# Designing a nanobody against RraB

The target is the ribonuclease E inhibitor RraB from Alteromonadaceae.

Target sequence: MVAAKLERIANSGIDISGAHEVEFEFLVNTQKLAKDLVRHFYHPDNSMRTAIKKNRSHSGYIVKLRIDSYLTIKAISENLVWLNKKAKSNFAELESWRVVLRT

Starting nanobody, numbered sequentially along the chain: QVQLVESGGGLVQAGGSLRLSCAASGSTSSIKEMGWYRQAPGKQREVVATSDRGGSIKYADSVKGRFTISRDNDKNTVDLQMNNLKPEDTADYYCRAFVDINEDIMVYYWGQGTQVTVSS

Folding the sequences together gives this model.
Amino acid sequence: MVAAKLERIANSGIDISGAHEVEFEFLVNTQKLAKDLVRHFYHPDNSMRTAIKKNRSHSGYIVKLRIDSYLTIKAISENLVWLNKKAKSNFAELESWRVVLRT
Amino acid sequence: QVQLVESGGGLVQAGGSLRLSCAASGSTSSIKEMGWYRQAPGKQREVVATSDRGGSIKYADSVKGRFTISRDNDKNTVDLQMNNLKPEDTADYYCRAFVDINEDIMVYYWGQGTQVTVSS
């Protein structure tokens, strides 16, 4: 799954070498739970950038987290393992991730 | 692709007002968020205000109560009404659009910028 997604990203014609901004998206049932989850991502060096949005399609909230990561199977998989653990312990579901490009 | 064109910058005395406007053209249906950023000489570019397609609005603390962002999804414009301007608001102001390309990739597009100078 990670390998297939990275292959699609590489095939889009972007240079995947080096670090890129990656956004992870979590589904959370309540605003309180969303705020609680965001607290776990706080870091004084601003390495973890977060936002909370109301889920327009369903009840509940979306938590977005942006970090810098290499676009390798190892780096993405390590982040997913860690983030899935944080999501489960905070009653959230890690739904997806995307690479963010700056033009 | 998305192109962004800013307008409305200029010179204004402290306490005055300006209205900035940004028009998006091109593949605009995928724009998720538009906003205004600014960069003063020697400083990092910082967020001023953002508005997403769902109507969520966010302001930097330094501009709350003085600046108002408004977005027209049908016209693909975002405006910034700036009131009670202060010399520290002097900066290049940039429009940004945040665009979904597909389920794997998102992209920021930037305008060329417009200069705001607030004199004391």

All structures and effects on binding described here were computed, not measured.

## Met106→Leu

The first variant changed Met106 in the nanobody's CDR3. The starting design had no reliable pose, so this residue had no known partners. Predicted binding was essentially unchanged. The pose remained uncertain, and the change was dropped.

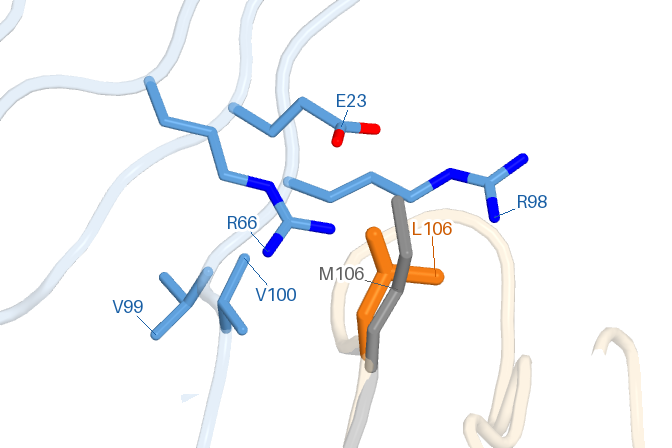
Met106→Leu with target Glu23, Arg66, Arg98, Val99 and Val100, showing the old side chain in gray, the new one in orange and target residues in blue. Dashes in these pictures mark polar contacts in a single prediction; the description keeps to bonds found in a majority of the models.

## Tyr109→Pro

Tyr109, also in CDR3, likewise had no assignable contacts. Proline here was expected to reduce affinity relative to the start. With neither design placed confidently, no contact could explain the loss.

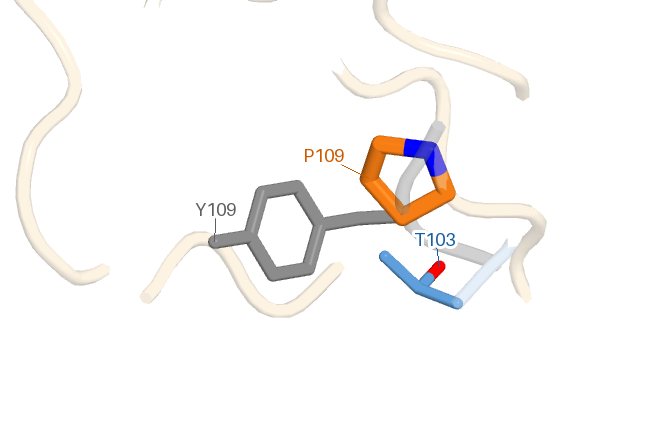
Tyr109→Pro with target Thr103.

## Lys32→Asp and Phe98→Leu

This variant changed Lys32 in CDR1 and Phe98 in CDR3, neither with established partners. Predicted binding was much stronger, making it the best design so far. A credible pose emerged, with Leu98 against target Val100 and Asp32 just reaching target Lys53, Lys64 and Arg66. An acid may suit that basic patch, and leucine may fit better than a ring, but their contributions were not separated.

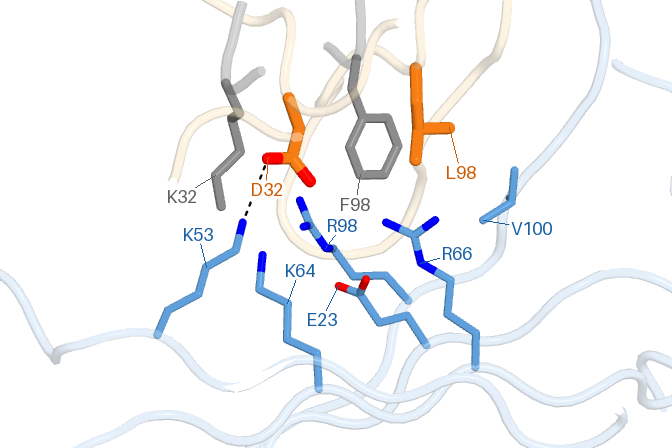
Lys32→Asp and Phe98→Leu with target Lys53, Lys64, Arg66 and Val100.

## Ile105→Phe and Tyr109→Leu

In CDR3, Ile105 rested against target Ile9 and Leu101, and Tyr109 against target Thr103. Replacing both was predicted to diminish binding sharply, and the pose became unreliable again. Phenylalanine may have been too bulky for that hydrophobic site, although losing the tyrosine could also have been responsible.

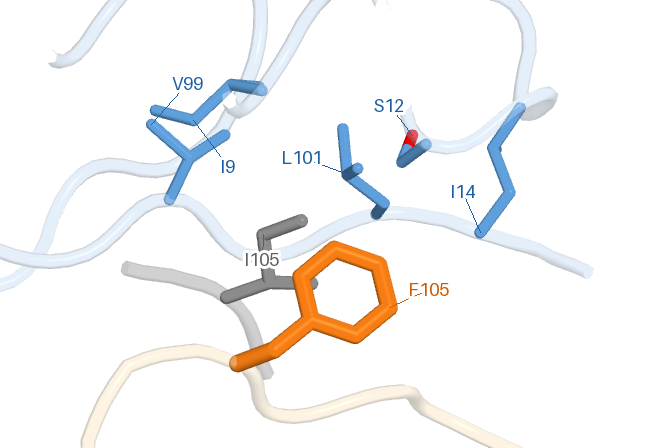
Ile105→Phe, laid onto the earlier design's pose, with target Ile9, Ile14, Val99 and Leu101.

## Asn102→Ser

Asn102 in CDR3 made a backbone hydrogen bond to target Arg98. The serine variant was predicted to bind worse. Ser102 only grazed the arginine, suggesting that the smaller residue no longer held the loop in position for that bond.

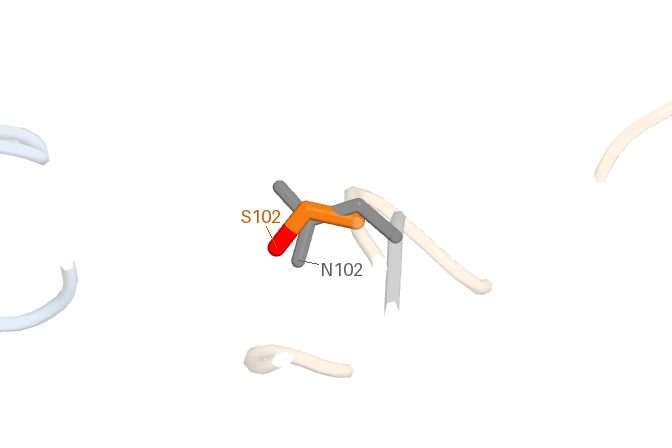
Asn102→Ser, with no target residue near enough to be drawn.

## Asp52→Ile, Asp100→Lys and Tyr108→Leu

Asp52 in CDR2 formed a salt bridge with target Lys53, and Asp100 in CDR3 formed one with target Arg98. Tyr108 lay against target Val100, Leu101 and Arg102, pairing backbones with Leu101. Together, the changes were expected to enhance affinity, and this became the best design so far.

Ile52 packed against target Ala51, while Lys100 sat near the like-charged target Arg98. Leu108 kept the backbone pairing and the Arg102 contact, and added a backbone hydrogen bond to target Thr103. Nanobody Asn102 lost its bond, but Ser56 and Lys58 gained hydrogen bonds to the backbone of target Ile52 and Thr50, respectively. Closer pairing of CDR2 with this target strand may have outweighed the lost salt bridges.

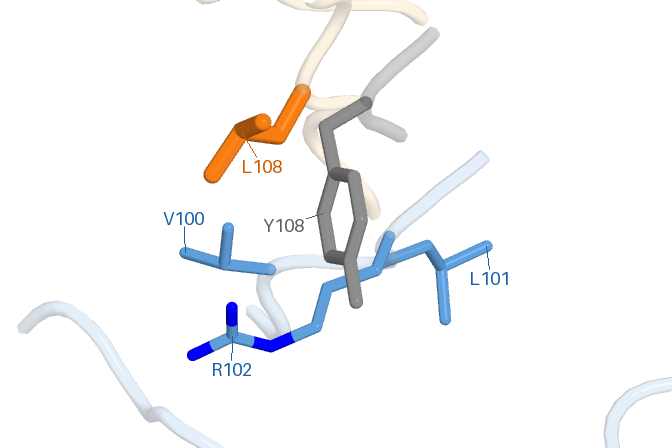
Tyr108→Leu with target Val100, Leu101 and Arg102.

## Asp32→Lys

Nanobody Asp32 now formed salt bridges with target Lys53 and Lys64. Restoring lysine left predicted binding about the same, and the change was not kept. Lys32 made no lasting target contact, while Leu108 gained one with target Val100. The bridges appeared dispensable in this background, perhaps because exposed charges are already well solvated by water.

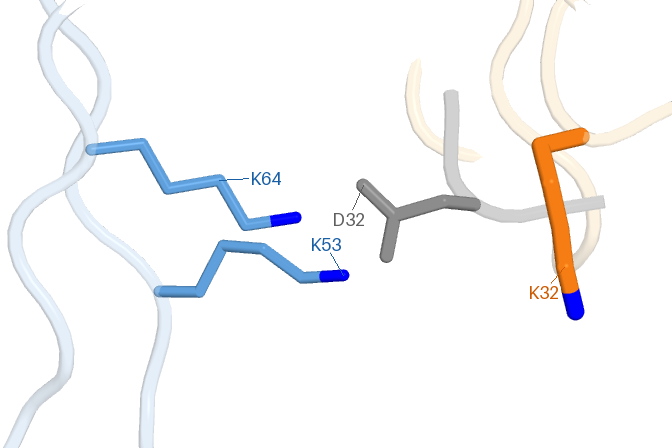
Asp32→Lys with target Lys53 and Lys64.

## Asp32→Met

The same aspartate, bridging target Lys53 and Lys64, was next replaced by uncharged methionine. The predicted effect was neutral, so Asp32 stayed. Met32 found no steady partner, and nanobody Ser56 and Lys58 each lost a hydrogen bond. Tolerance of three such different residues suggested that position 32 contributed little here.

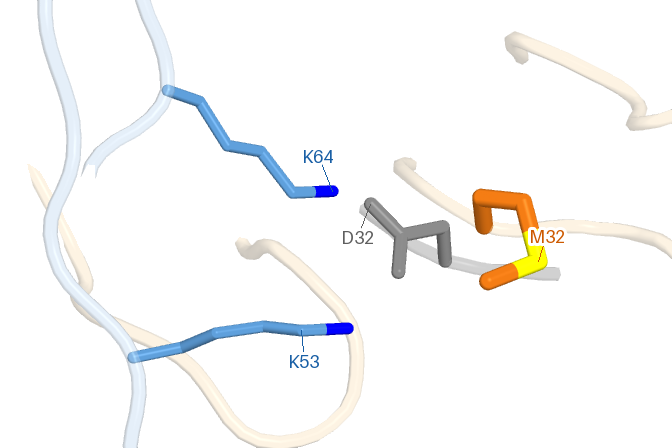
Asp32→Met with target Lys53 and Lys64.

## Leu108→Pro

Leu108 in CDR3 packed against target Arg102 and made backbone hydrogen bonds to target Leu101 and Thr103. Proline was predicted to boost binding, giving a new best design so far. Pro108 gave up those contacts and packed against target Leu101. Nanobody Leu98 gained packing with target Val100, and Ser56 with target Ala51. Proline has no backbone NH to donate, but its rigid ring may have steadied the loop enough to compensate.

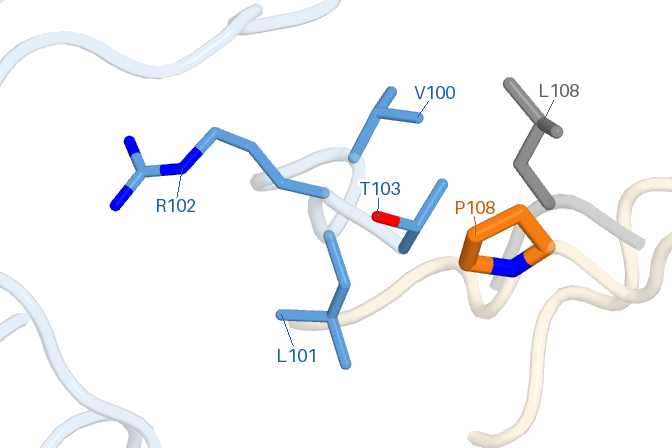
Leu108→Pro with target Val100, Leu101, Arg102 and Thr103.

## Leu98→Phe and Lys100→Asp

Two CDR3 positions reverted to their starting residues. Leu98 had touched target Val100, and Lys100 had lain against target Arg98 despite their like charges. Predicted binding was weaker.

Phe98 reached target Val100 and Arg102. Asp100 formed a salt bridge with target Arg98 but approached target Glu25, while nanobody Glu103 lost both its bridge and its backbone bond to Arg98. The new bridge may simply have displaced an existing one while adding repulsion, though the phenylalanine could share the blame.

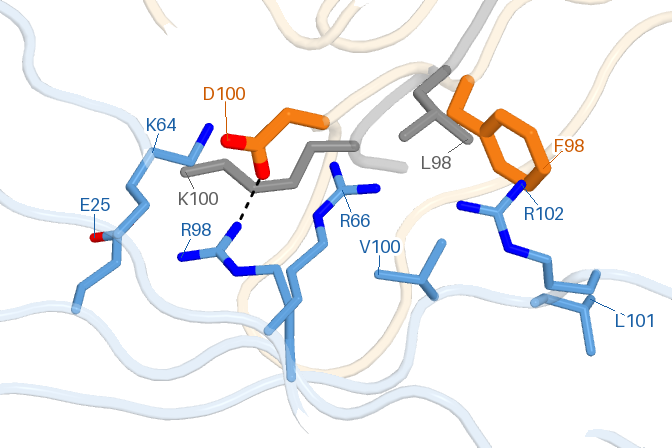
Leu98→Phe and Lys100→Asp with target Glu25, Arg98, Val100 and Arg102.

## Gly54→Val

Gly54 in CDR2 shared a backbone hydrogen bond with target Lys54. Valine was expected to reduce affinity greatly. Val54 lost that bond and only brushed target Lys53, Lys54 and Arg56. Nanobody Val47 and Lys58 also came away from target Met48. Glycine permits backbone angles that branched valine resists, so the change probably distorted the loop.

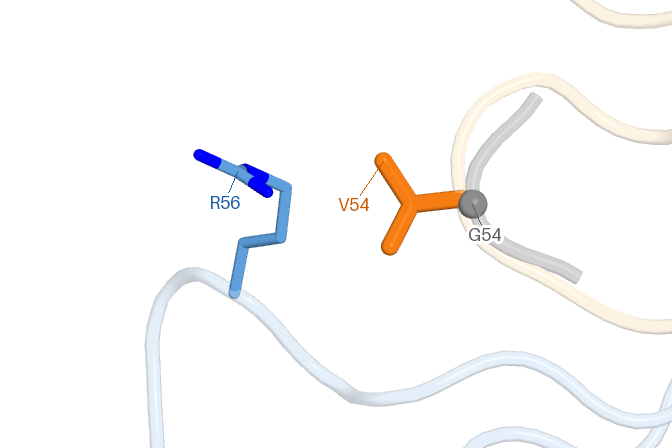
Gly54→Val with target Arg56.

## Tyr59→Arg

Tyr59 in CDR2 had only glancing contact with target Met48. The arginine variant was predicted to bind about as well and was set aside. Arg59 was equally peripheral, which probably explains the tolerance.

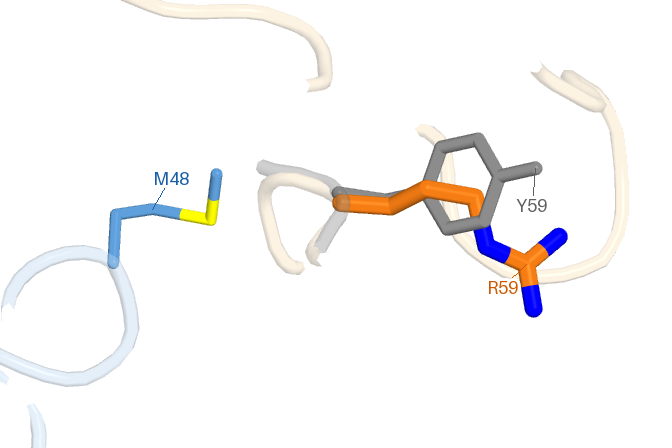
Tyr59→Arg with target Met48.

## Lys58→Asp

Lys58 in CDR2 hydrogen-bonded to the backbone of target Ser47 and lay against target Met48. Reversing its charge made little difference to predicted binding, and lysine was retained. Asp58 only skimmed target Arg49 and Thr50. Several contacts disappeared, including nanobody Gly54's backbone bond, but nanobody Asp61 gained a hydrogen bond to target Tyr42, and Arg96 a salt bridge with target Glu21. These gains may have offset the losses.

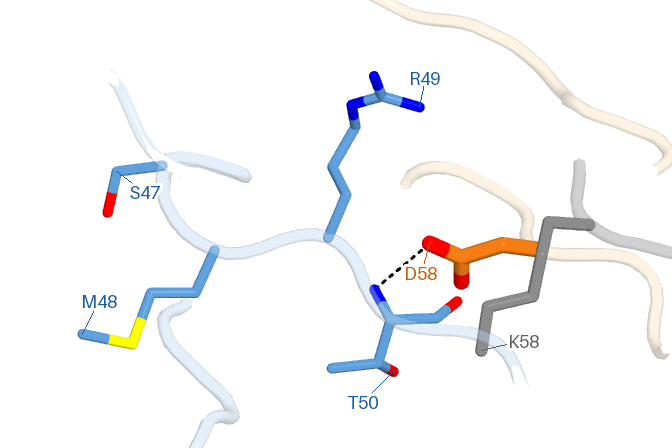
Lys58→Asp with target Ser47, Met48, Arg49 and Thr50.

## Ser56→Gly, Tyr59→Met and Asp104→Ala

In CDR2, Ser56 touched target Ala51 and hydrogen-bonded to the backbone of target Ile52, while Tyr59 grazed target Met48. Asp104 in CDR3 bridged to target Lys5 and Arg8, packed against Lys5 and Ile9, and paired backbones with Val99. The predicted effect of the three changes was strongly negative.

The pose shifted, Gly56 lost its hydrogen bonds, and Met59 had no stable partner. Ala104 kept the Ile9 contact and backbone pairing but neither salt bridge. Since position 59 had tolerated arginine, positions 56 and 104 were the likelier causes.

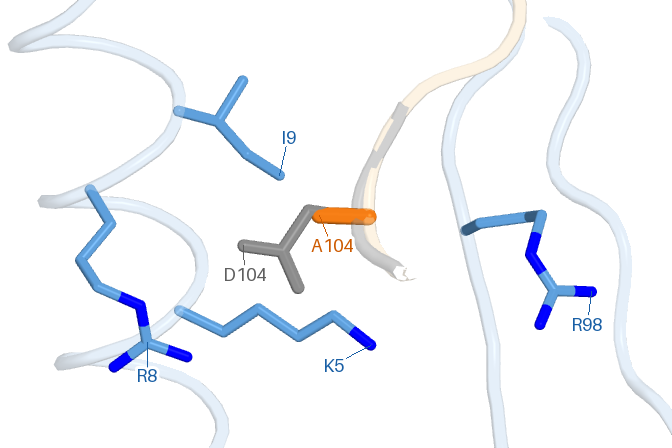
Asp104→Ala with target Lys5, Arg8, Ile9 and Arg98.

## Asp104→Leu, Ile105→Leu and Met106→Asp

Asp104 bridged to the target's helical Lys5 and Arg8, and Ile105 nestled among target Ile14, Val99 and Leu101. Met106 covered target Arg98 and Val100 and paired backbones with Val99 and Leu101. With all three CDR3 residues changed, the variant was predicted to bind far worse.

Leu104 packed against the helix without salt bridges, and Leu105 touched target Ile9 and Ile14 instead of packing on Val99 and Leu101. Asp106 bridged to target Arg98 but sat near target Glu23. The backbone pairing survived, suggesting that side-chain charge and shape mattered too.

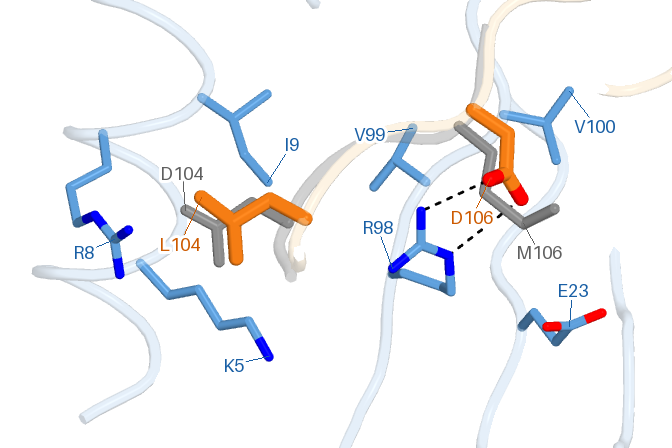
Asp104→Leu and Met106→Asp with target Lys5, Arg8, Glu23, Arg98 and Val100.

## Asp32→Tyr and Arg96→Trp

Nanobody Asp32 paired with target Lys53 and Lys64, while Arg96 in CDR3 sat near the like-charged target Arg66. Introducing two aromatic residues was predicted to diminish binding substantially. Tyr32 packed against and hydrogen-bonded to target Glu23 and Lys64, but Trp96 hardly reached Arg66. Nanobody Gly54 and Lys58 lost hydrogen bonds, and Ile105 lost contact with target Val99. The added bulk may have unseated neighboring loops.

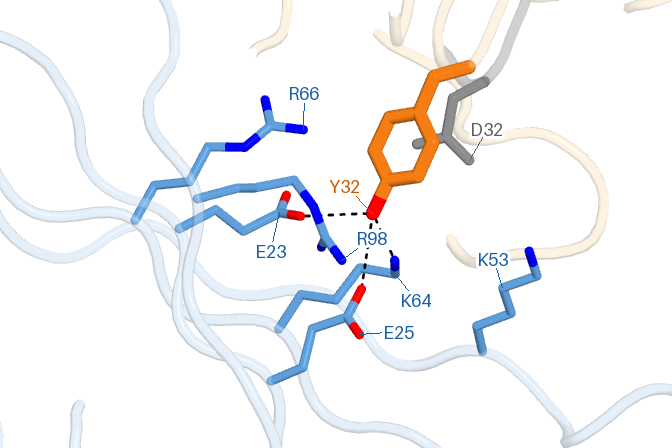
Asp32→Tyr with target Glu23, Lys53, Lys64 and Arg66.

## Leu98→Ile, Glu103→Asp and Asp104→Asn

In CDR3, Leu98 touched target Val100, Glu103 made a salt bridge and a backbone bond with target Arg98, and Asp104 bridged to target Lys5 and Arg8. Predicted binding was much weaker after these conservative changes.

Ile98 left Val100 and only grazed target Arg66. Asp103 and Asn104 kept their backbone bonds but lost their salt bridges, probably through shorter reach and missing charge, respectively. Any of these losses could have contributed.

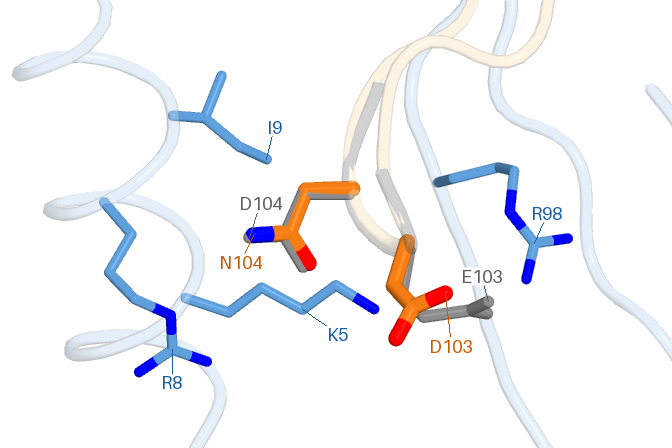
Glu103→Asp and Asp104→Asn with target Lys5, Arg8, Ile9 and Arg98.

## What this target wants from a binder

The best design overall was the Leu108→Pro variant, which also carried Lys32→Asp, Asp52→Ile, Phe98→Leu and Asp100→Lys. It had a confidently modelled interface and was predicted to bind far better than the start.

Final sequence: QVQLVESGGGLVQAGGSLRLSCAASGSTSSIDEMGWYRQAPGKQREVVATSIRGGSIKYADSVKGRFTISRDNDKNTVDLQMNNLKPEDTADYYCRALVKINEDIMVPYWGQGTQVTVSS

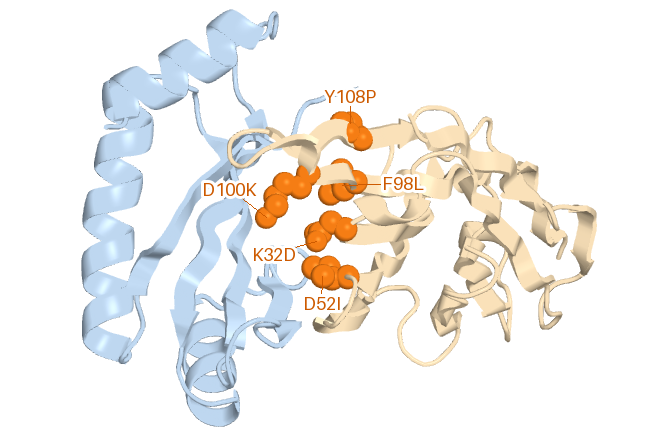
The final complex, with the target in pale blue, the nanobody in pale orange and side chains that differ from the start as orange spheres.

The predictions favored a CDR3 that paired its backbone with target Val99 and Leu101 through positions 104 and 106. Around that pairing, they favored acids facing basic residues: nanobody Glu103 toward target Arg98, and Asp104 toward target Lys5 and Arg8. Nonpolar Leu98, Ile105, Met106 and Pro108 covered target Ile14 and Val99 through Leu101. Of these CDR3 preferences, only proline's advantage was isolated by a single change in a confident pose.

In CDR2, the predictions favored glycine at 54 and, less certainly, Ser56 bonded to the backbone of target Ile52, with Ile52 of the nanobody retained nearby. Positions 32, 58 and 59 tolerated changes of charge.

The predictions argued against valine at 54 and, from combined changes, against neutralizing Asp104 or adding aromatic bulk at 96 or 105. Acids at 100 or 106 appeared in variants with weaker predicted binding despite bridging to target Arg98, possibly because target Glu25 and Glu23 lay close by.